Biochemist: The target is the bacterial protein GlcG, and the binder is a nanobody.

The target sequence: MLTLDKARIIIAEAMKMGAAKGFKPLTIAVLDAGGALIALERADGSSRMRPDIAMGKANGAIAMGMGSRAIWQRAEQQPYFIQSMNALAKGVLVPVPGGVLVRGEGNVILGAVGITGDTSDNDEAAATAGIEAAGFTADGG

The starting nanobody: QLQLVESGGGLVQAGGSMRLSCAASRNIASDHLGWHRQAPGKQRELVAKILFGATTYADSVKGRFTISRDNTKNTVYLQMNSLKVEDTAVYYCAAVELFSSDEYWGQGTQVTVSS

In silico complex, binder last:
């Protein structure tokens, strides 16, 4: 179960990995399986625009049932489809890497982590590290 | 690289209207865009933002200000109606390129609302 305690572990380990690798300040959001916010931290030096981006990556992953790397790849092949999905999600879908599904036993989606701050590849790597440190399977797509 | 250039600021009487423009040097369809403002002696604050099709407004401007964009001109707008003296500030256009997370700011345009 993706609890607040687990979300705190995810955020702390993602921040720790980002600091160790020299990433720019990260903003990290953890959403439950219904897309509701469990926790969000915005590192010092991150702009006020970052929470929406982080939440949009995570919510898009939950809404489409696939990590945002897969959404990004789909957007490059079928941009009108992803544009339509963004509209259905009321704008809360950000189609670049950094939205990573949290999967439990039986491959069940428990929620998602969204990160923004460094490149999308690095955001995904930080999210993956945090999810795995909390004992879940990460699925970036 | 992205350059943002604001225009349209100036002096306006309370109750009046003004439209700010922010011209971008490239396509901004994939950017998180916003208008911020900073009054003398105060912290910079979010006024309005747009992400794909979703708009959000600060409570102090809701119902009076409208963010919009023209994709053919790579321009984002802030329509300001029913202006108040407390809206006096330097207004900044901002963009975050989503893939790189690079953040860009304009130089700002002064808006002064006189009573």
């Amino acid at each position: 179960m993706l609890t607040l305690d687990k979300a705190r572990i995810i955020i702390a380990e993602a921040m720790k990995m980002g600091a160790a690798k020299g990433f720019k300040p990260l903003t990290i959001a953890v959403l439950d399986a219904g897309g509701a916010l469990i926790a969000l931290e915005r590192a010092d030096g991150s702009s006020r625009m970052r929470p929406d981006i982080a939440m949009g990556k995570a919510n898009g992953a939950i809404a489409m049932g696939m990590g945002s790397r897969a959404i990004w790849q789909r957007a490059e092949q079928q941009p009108y489809f992803i544009q339509s999905m963004n509209a259905l999600a009321k704008g809360v879908l950000v189609p670049v890497p950094g939205g990573v599904l949290v999967r439990g036993e039986g491959n069940v989606i428990l929620g998602a982590v969204g990160i923004t701050g460094d490149t999308s590849d690095n955001d995904e790597a930080a999210a993956t590290a945090g999810i795995e440190a909390a004992g879940f399977t990460a699925d970036g797509g | 690289q992205l350059q943002l250039v604001e225009s349209g600021g100036g002096l306006v009487q309370a109750g009046g209207s003004m439209r700010l423009s922010c011209a971008a040097s490239r396509n901004i369809a994939s950017d998180h865009l916003g208008w911020h403002r900073q009054a003398p002696g105060k912290q910079r604050e979010l006024v309005a933002k747009i992400l794909f099709g979703a708009t959000t407004y600060a409570d102090s401007v809701k119902g009076r200000f409208t963010i919009s964009r023209d994709n053919t001109k790579n321009t984002v707008y802030l329509q300001m109606n029913s202006l108040k003296v407390e809206d006096t500030a330097v207004y900044y256009c901002a963009a975050v390129e989503l893939f790189s997370s690079d953040e860009y700011w304009g130089q700002g345009t002064q808006v002064t609302v006189s009573s």

What does the site look like?

Structural biologist: It is mostly loops and helices. GlcG offers hydrophobic side chains, including M49, I53, W72 and V94, among charged ones such as K24, R50 and D52, and a loop running from G117 toward S120. The nanobody reaches it with all three CDRs. Numbering is sequential along each chain and follows no antibody scheme. These structures and binding effects, however reasonable, are computed rather than measured.

Biochemist: Each round is compared with the parent, the best design so far. What happens with H32K/L33T in CDR1?

Structural biologist: The binder's H32 rests against target M49 and I53, while L33 only grazes M49. The variant is predicted to bind far worse, and no reliable complex emerges. A charged lysine may suit that greasy patch poorly, or threonine may disturb the nanobody's own packing. The round cannot separate the two.

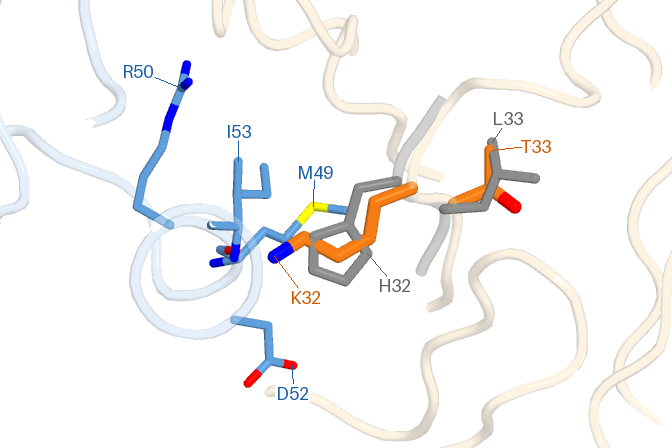
H32K/L33T is laid onto the parent's pose near target M49, D52 and I53, with old side chains gray, new ones orange and target residues blue. In every panel, a dashed line is a polar contact in that particular model; only those that persist from model to model count as bonds in the text.

Biochemist: What about H32R/F99W?

Structural biologist: Along with that histidine, this replaces F99 in CDR3, which lies against target W72, V96, P97 and S120 and hydrogen-bonds to S120 through its backbone. Predicted binding is much worse, with no dependable structure to inspect. Both replacements are larger, so crowding is plausible, but either could be responsible.

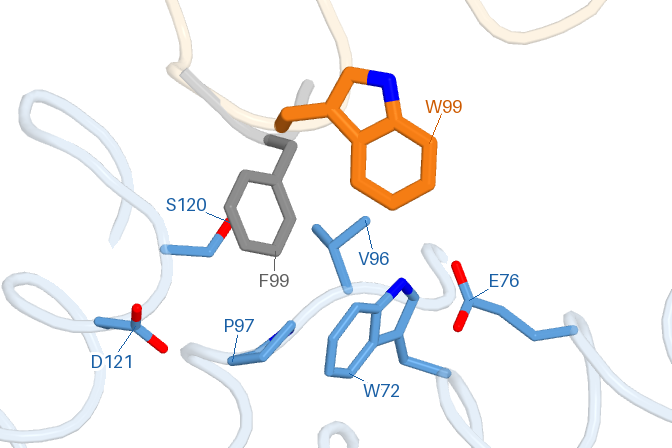
F99W is overlaid on the parent's pose beside target W72, V96, P97 and S120.

Biochemist: And K49R, in CDR2?

Structural biologist: The binder's K49 leans on target D52 and forms a salt bridge with it. With arginine, the nanobody is predicted to bind worse, and its placement becomes uncertain. Since the charge is unchanged, the broader guanidinium group probably fits less well than lysine's small amine.

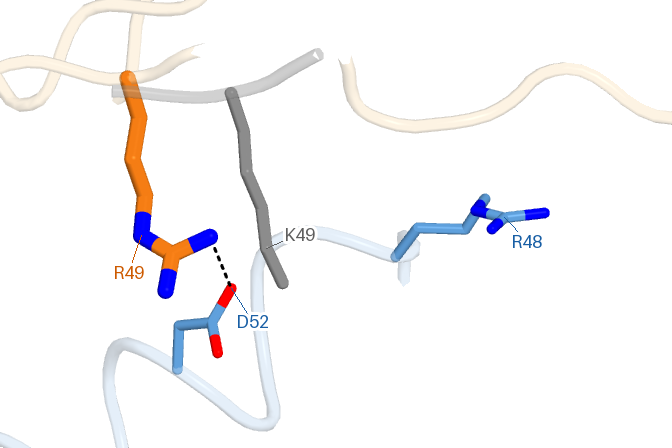
K49R is shown with target R48 and D52.

Biochemist: How does V96I/F99M fare?

Structural biologist: The binder's V96 touches target M49 and I53, and F99 occupies the patch by target W72. This pair is predicted to bind better and becomes the parent. I96 keeps valine's contacts and also reaches target R50, while M99 preserves the phenylalanine's contacts and backbone hydrogen bonds. The extra carbon of isoleucine may fill a gap, or flexible methionine may settle more comfortably. Neither edit can take the credit alone.

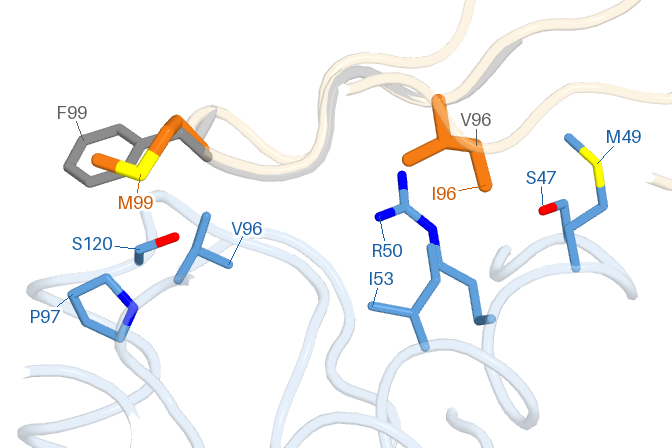
V96I/F99M appears among target M49, R50, I53, V96, P97 and S120.

Biochemist: What does L98G do?

Structural biologist: In this parent, L98 of CDR3 nestles against target I53, V94 and V96, and its backbone hydrogen-bonds to target S120. The glycine variant is predicted to bind far worse and finds no convincing position. It probably leaves a hydrophobic hollow unfilled and loosens the loop.

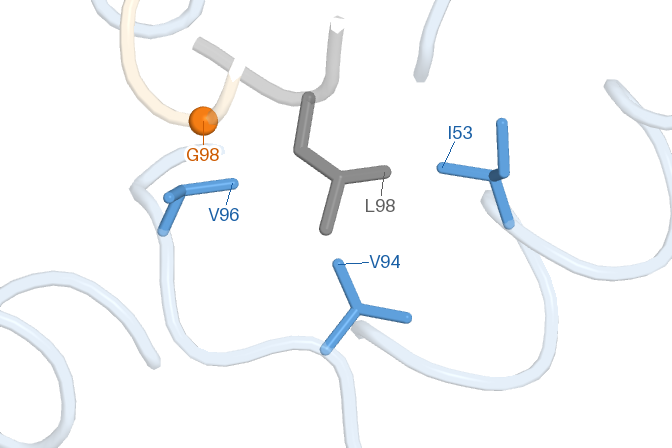
L98G is shown beside target I53, V94 and V96.

Biochemist: And F52Y/E103D?

Structural biologist: F52 in CDR2 contacts target N86 and P95. E103 in CDR3 makes a hydrogen bond to target S47 and a salt bridge to R50. The prediction is for much worse binding. Y52 adds a contact with target Q83, D103 keeps the salt bridge but loses S47, and the backbone of binder S100 gains a hydrogen bond to target K24. The shorter acid may pair less comfortably, but these modest changes do not explain so large a drop.

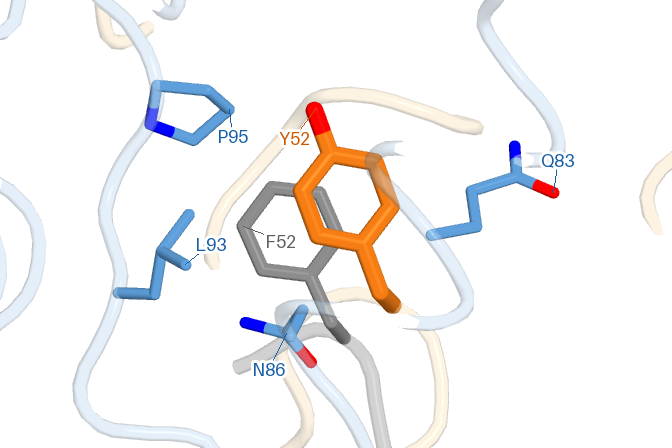
F52Y is drawn with target Q83, N86, L93 and P95.

Biochemist: What about F52E/S101N?

Structural biologist: Besides the ring by target N86 and P95, this replaces binder S101, which tucks against target G117 and D118. The serine hydrogen-bonds to their backbone and to T116, and through its own backbone to R50. The variant is predicted to bind far worse, with no trustworthy arrangement. Asparagine may be too big for that niche, or glutamate too polar for the ring's place.

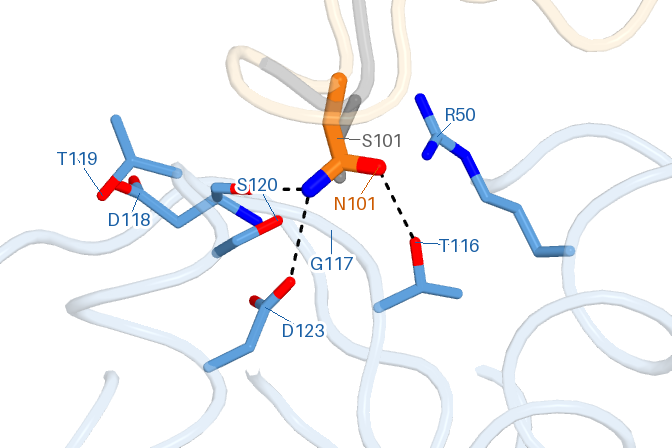
S101N is shown near target R50, T116, G117 and D118.

Biochemist: And F52T by itself?

Structural biologist: It replaces the same ring at target N86 and P95. Predicted binding is about the same, so the parent stays. T52 hydrogen-bonds to target N86 and the backbone of G91, while binder E103 loses its bond to target S47. The new polar contacts seem to make up for the lost packing.

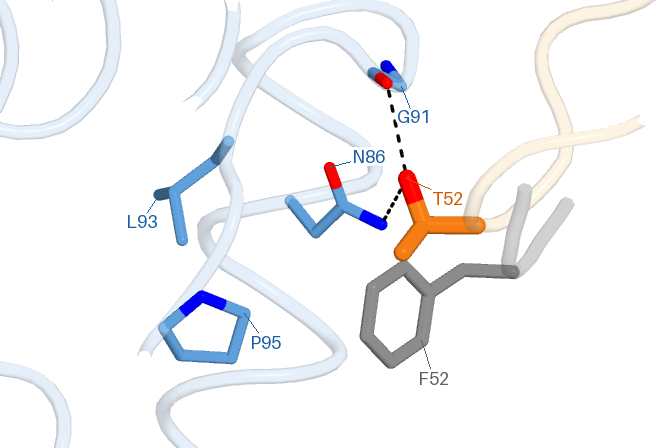
F52T appears with target N86, G91 and P95.

Biochemist: What comes of G53T/M99K?

Structural biologist: G53 in CDR2 just brushes target N86, and M99 lies against target W72, V96, P97 and S120. This variant is predicted to bind far better, and both edits carry forward. T53 hydrogen-bonds to the backbone of target K90 and G91, and neighbouring binder F52 gains contact with G91 and V94. K99 keeps the backbone bonds to S120 and still lies along W72, V96 and P97, presumably using its hydrocarbon stem. Binder E103 loses its bond to target S47. Firmer anchoring of CDR2 is an attractive explanation, but neither edit is tested alone.

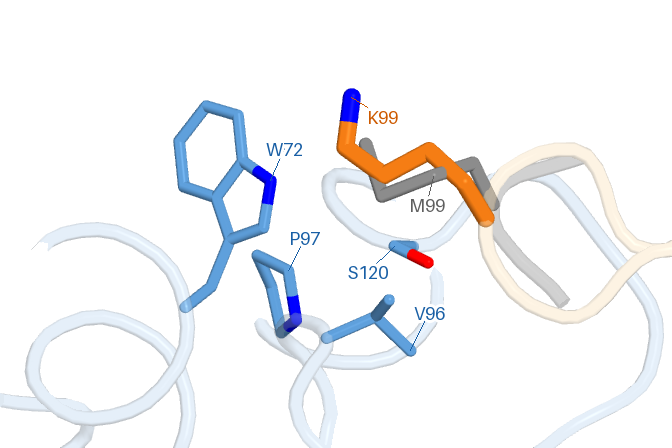
M99K is shown against target W72, V96, P97 and S120.

Biochemist: What about D31Y, in CDR1?

Structural biologist: D31 has no lasting contact with GlcG. The tyrosine version is predicted to bind better and becomes the parent. Y31 has no persistent contact either, so the contacts do not explain the gain. An indirect effect on loop shape or overall charge is possible.

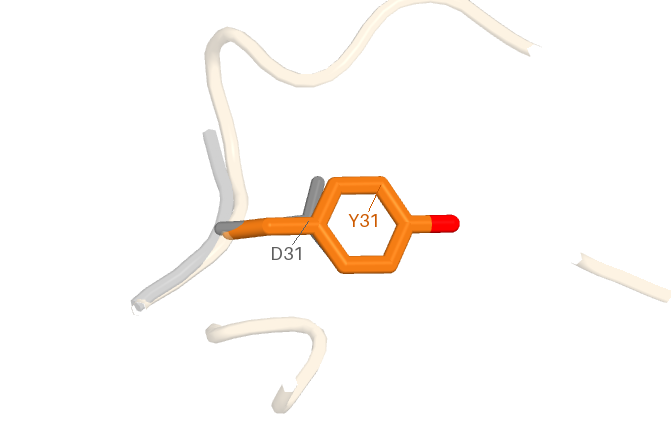
D31Y is shown with no target residue close enough to be drawn.

Biochemist: How does L51F do?

Structural biologist: L51 in CDR2 sits against target D52 and V94. Phenylalanine there is predicted to make binding much worse, and the complex is no longer well defined. The side chain is still hydrophobic, which suggests that the trouble is the ring's size or shape.

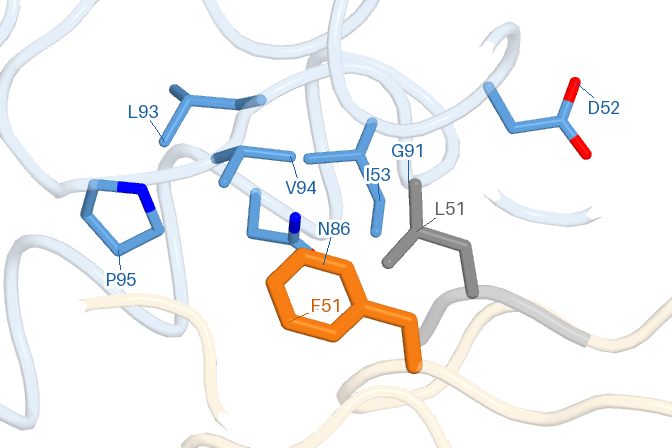
L51F is drawn among target D52, I53, V94 and P95.

Biochemist: And E103H?

Structural biologist: The binder's E103 forms a salt bridge with target R50. Far worse binding is predicted, without a clear docking arrangement. Histidine cannot supply the negative charge, so the loss of that pairing is the likely cause.

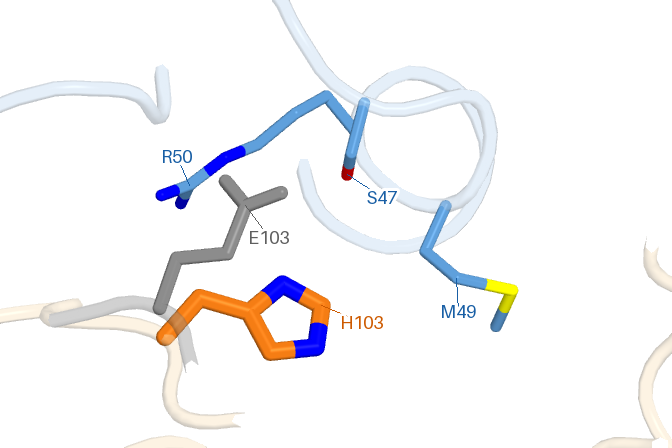
E103H appears beside target S47, M49 and R50.

Biochemist: What happens with F52I?

Structural biologist: By now the binder's F52 spreads across target N86, G91, V94 and P95. The variant is predicted to bind far worse. I52 retains only N86, suggesting that a branched side chain cannot cover what the flat ring does. Threonine, also branched, is tolerated in an earlier round, but it offers hydrogen bonds, and in that parent the ring has less contact to lose.

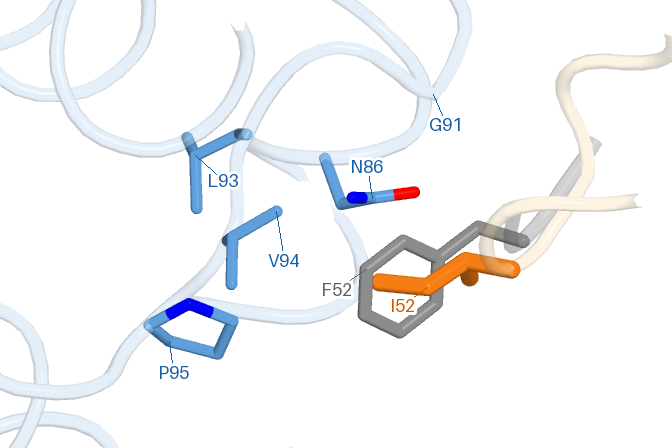
F52I is shown with target N86, G91, V94 and P95.

Biochemist: And L51Y?

Structural biologist: This replaces the leucine resting on target D52 and V94. Predicted binding is much worse, and no credible complex results. Taken with phenylalanine, it suggests a space that accommodates leucine but not an aromatic ring, with or without a hydroxyl.

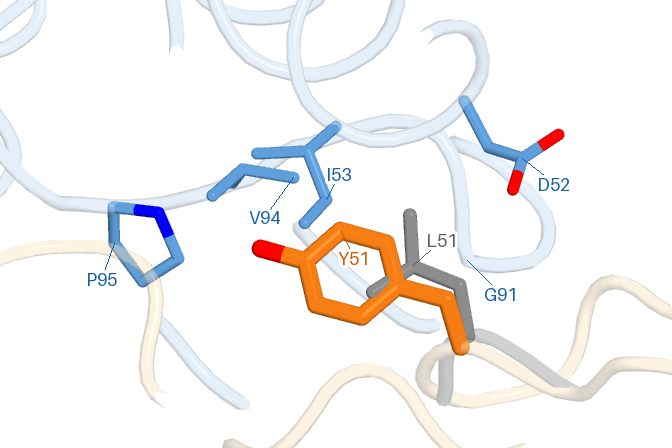
L51Y is laid onto the parent's pose near target D52, I53 and V94.

Biochemist: What does S101D do?

Structural biologist: Here binder S101 fits against target G117 and D118, hydrogen-bonding to R50 and the D118 backbone. The aspartate variant is predicted to bind far worse. D101 makes salt bridges with target R50 and K57 and hydrogen bonds to T116 and the G117 backbone, but it comes close to the negative D123. The nanobody also shifts: its Q43 meets target R48 and its F52 meets Q83, while its H32 loses contact with target M49 and the hydrogen bond to D52. Repulsion and displacement probably outweigh the new pairings.

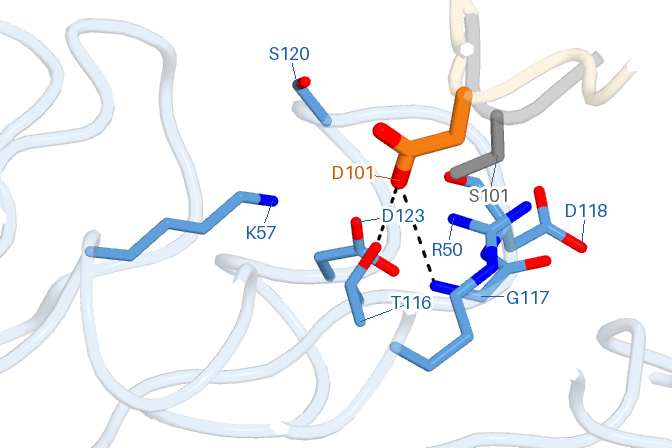
S101D is drawn with target R50, K57, T116, G117 and D123.

Biochemist: How about H32F?

Structural biologist: In this parent, H32 touches target M49, D52 and I53, and hydrogen-bonds to D52 and the M49 backbone. The edit is predicted to leave binding far worse. F32 still meets M49 and I53 but cannot make those bonds. Binder K49 loses its hold on target R48 and M49, and binder L51 parts from target D52. Contacts gained elsewhere, with target Q83, V96 and S47, apparently do not compensate. The position seems to need a compact ring that can also hydrogen-bond.

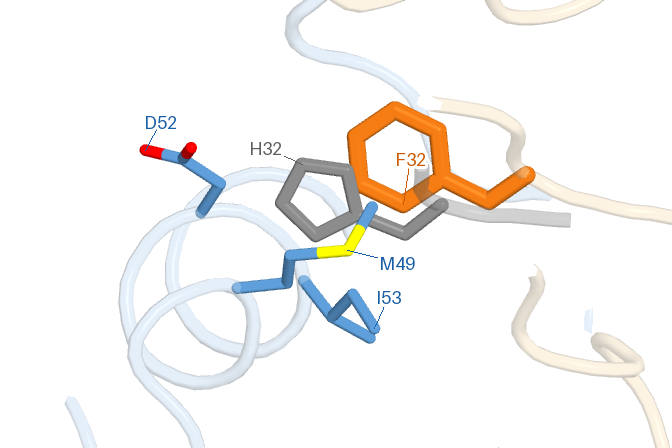
H32F appears next to target M49, D52 and I53.

Biochemist: And L98D?

Structural biologist: The binder's L98 covers target I53 and V94. With aspartate, the nanobody is predicted to bind much worse and cannot be placed with confidence. Burying a charge against those side chains is probably costly, and like glycine, aspartate takes away the hydrophobic cover.

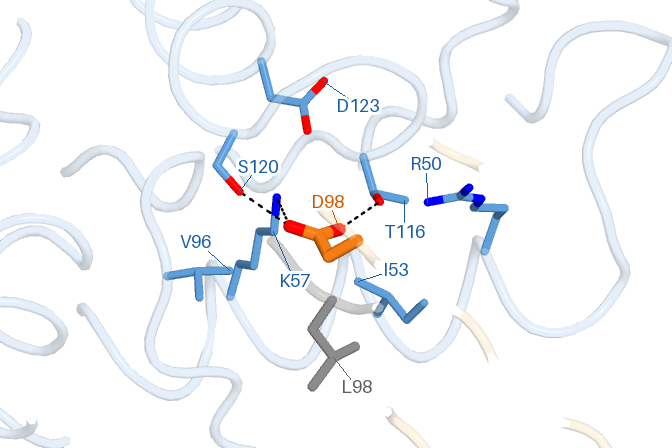
L98D is shown among target R50, I53, K57, V96 and S120.

Biochemist: Which design is best overall?

Structural biologist: The one carrying D31Y/G53T/V96I/F99K relative to the start. It is predicted to bind far better than the starting nanobody, and its interface is modelled with confidence.

Its sequence: QLQLVESGGGLVQAGGSMRLSCAASRNIASYHLGWHRQAPGKQRELVAKILFTATTYADSVKGRFTISRDNTKNTVYLQMNSLKVEDTAVYYCAAIELKSSDEYWGQGTQVTVSS

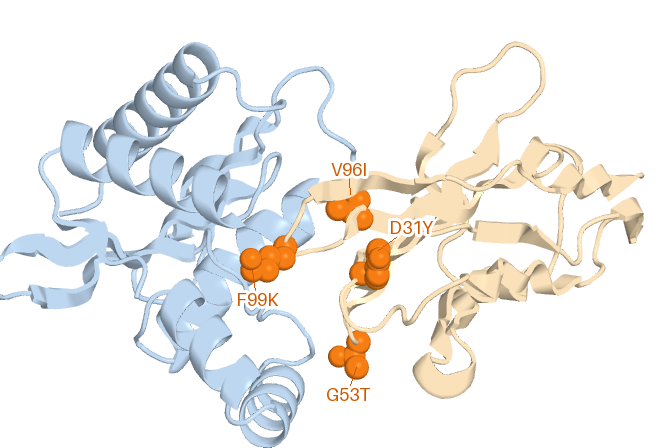
The whole final complex has the target in pale blue and the binder in pale orange, with side chains that differ from the start as orange spheres.

Biochemist: So what does this target want from a binder?

Structural biologist: The predictions favor closely fitted aliphatic side chains at binder positions 51, 96 and 98, covering the target surface around M49, I53 and V94. Around them they favor specific polar partners: binder H32 and K49 for target D52, a small S101 against target G117 and D118, and E103 for target R50. Binder D102 also pairs with target K24, though no edit tests it.

In CDR2, they favor F52 spread over target G91, V94 and P95, with T53 bonding to the nearby target backbone. T53 arrives together with K99, at a position where phenylalanine, methionine and lysine all lie against target W72 and keep the backbone bonds to S120. Binder Y31 is favored without an evident contact.

They argue against aromatic rings at binder position 51, glycine or aspartate at 98, aspartate at 101, and losing the acid at 103. Even seemingly mild edits such as K49R, H32F and F52I are predicted to bind worse, so matching charge or hydrophobicity appears insufficient here unless shape and hydrogen bonding match too.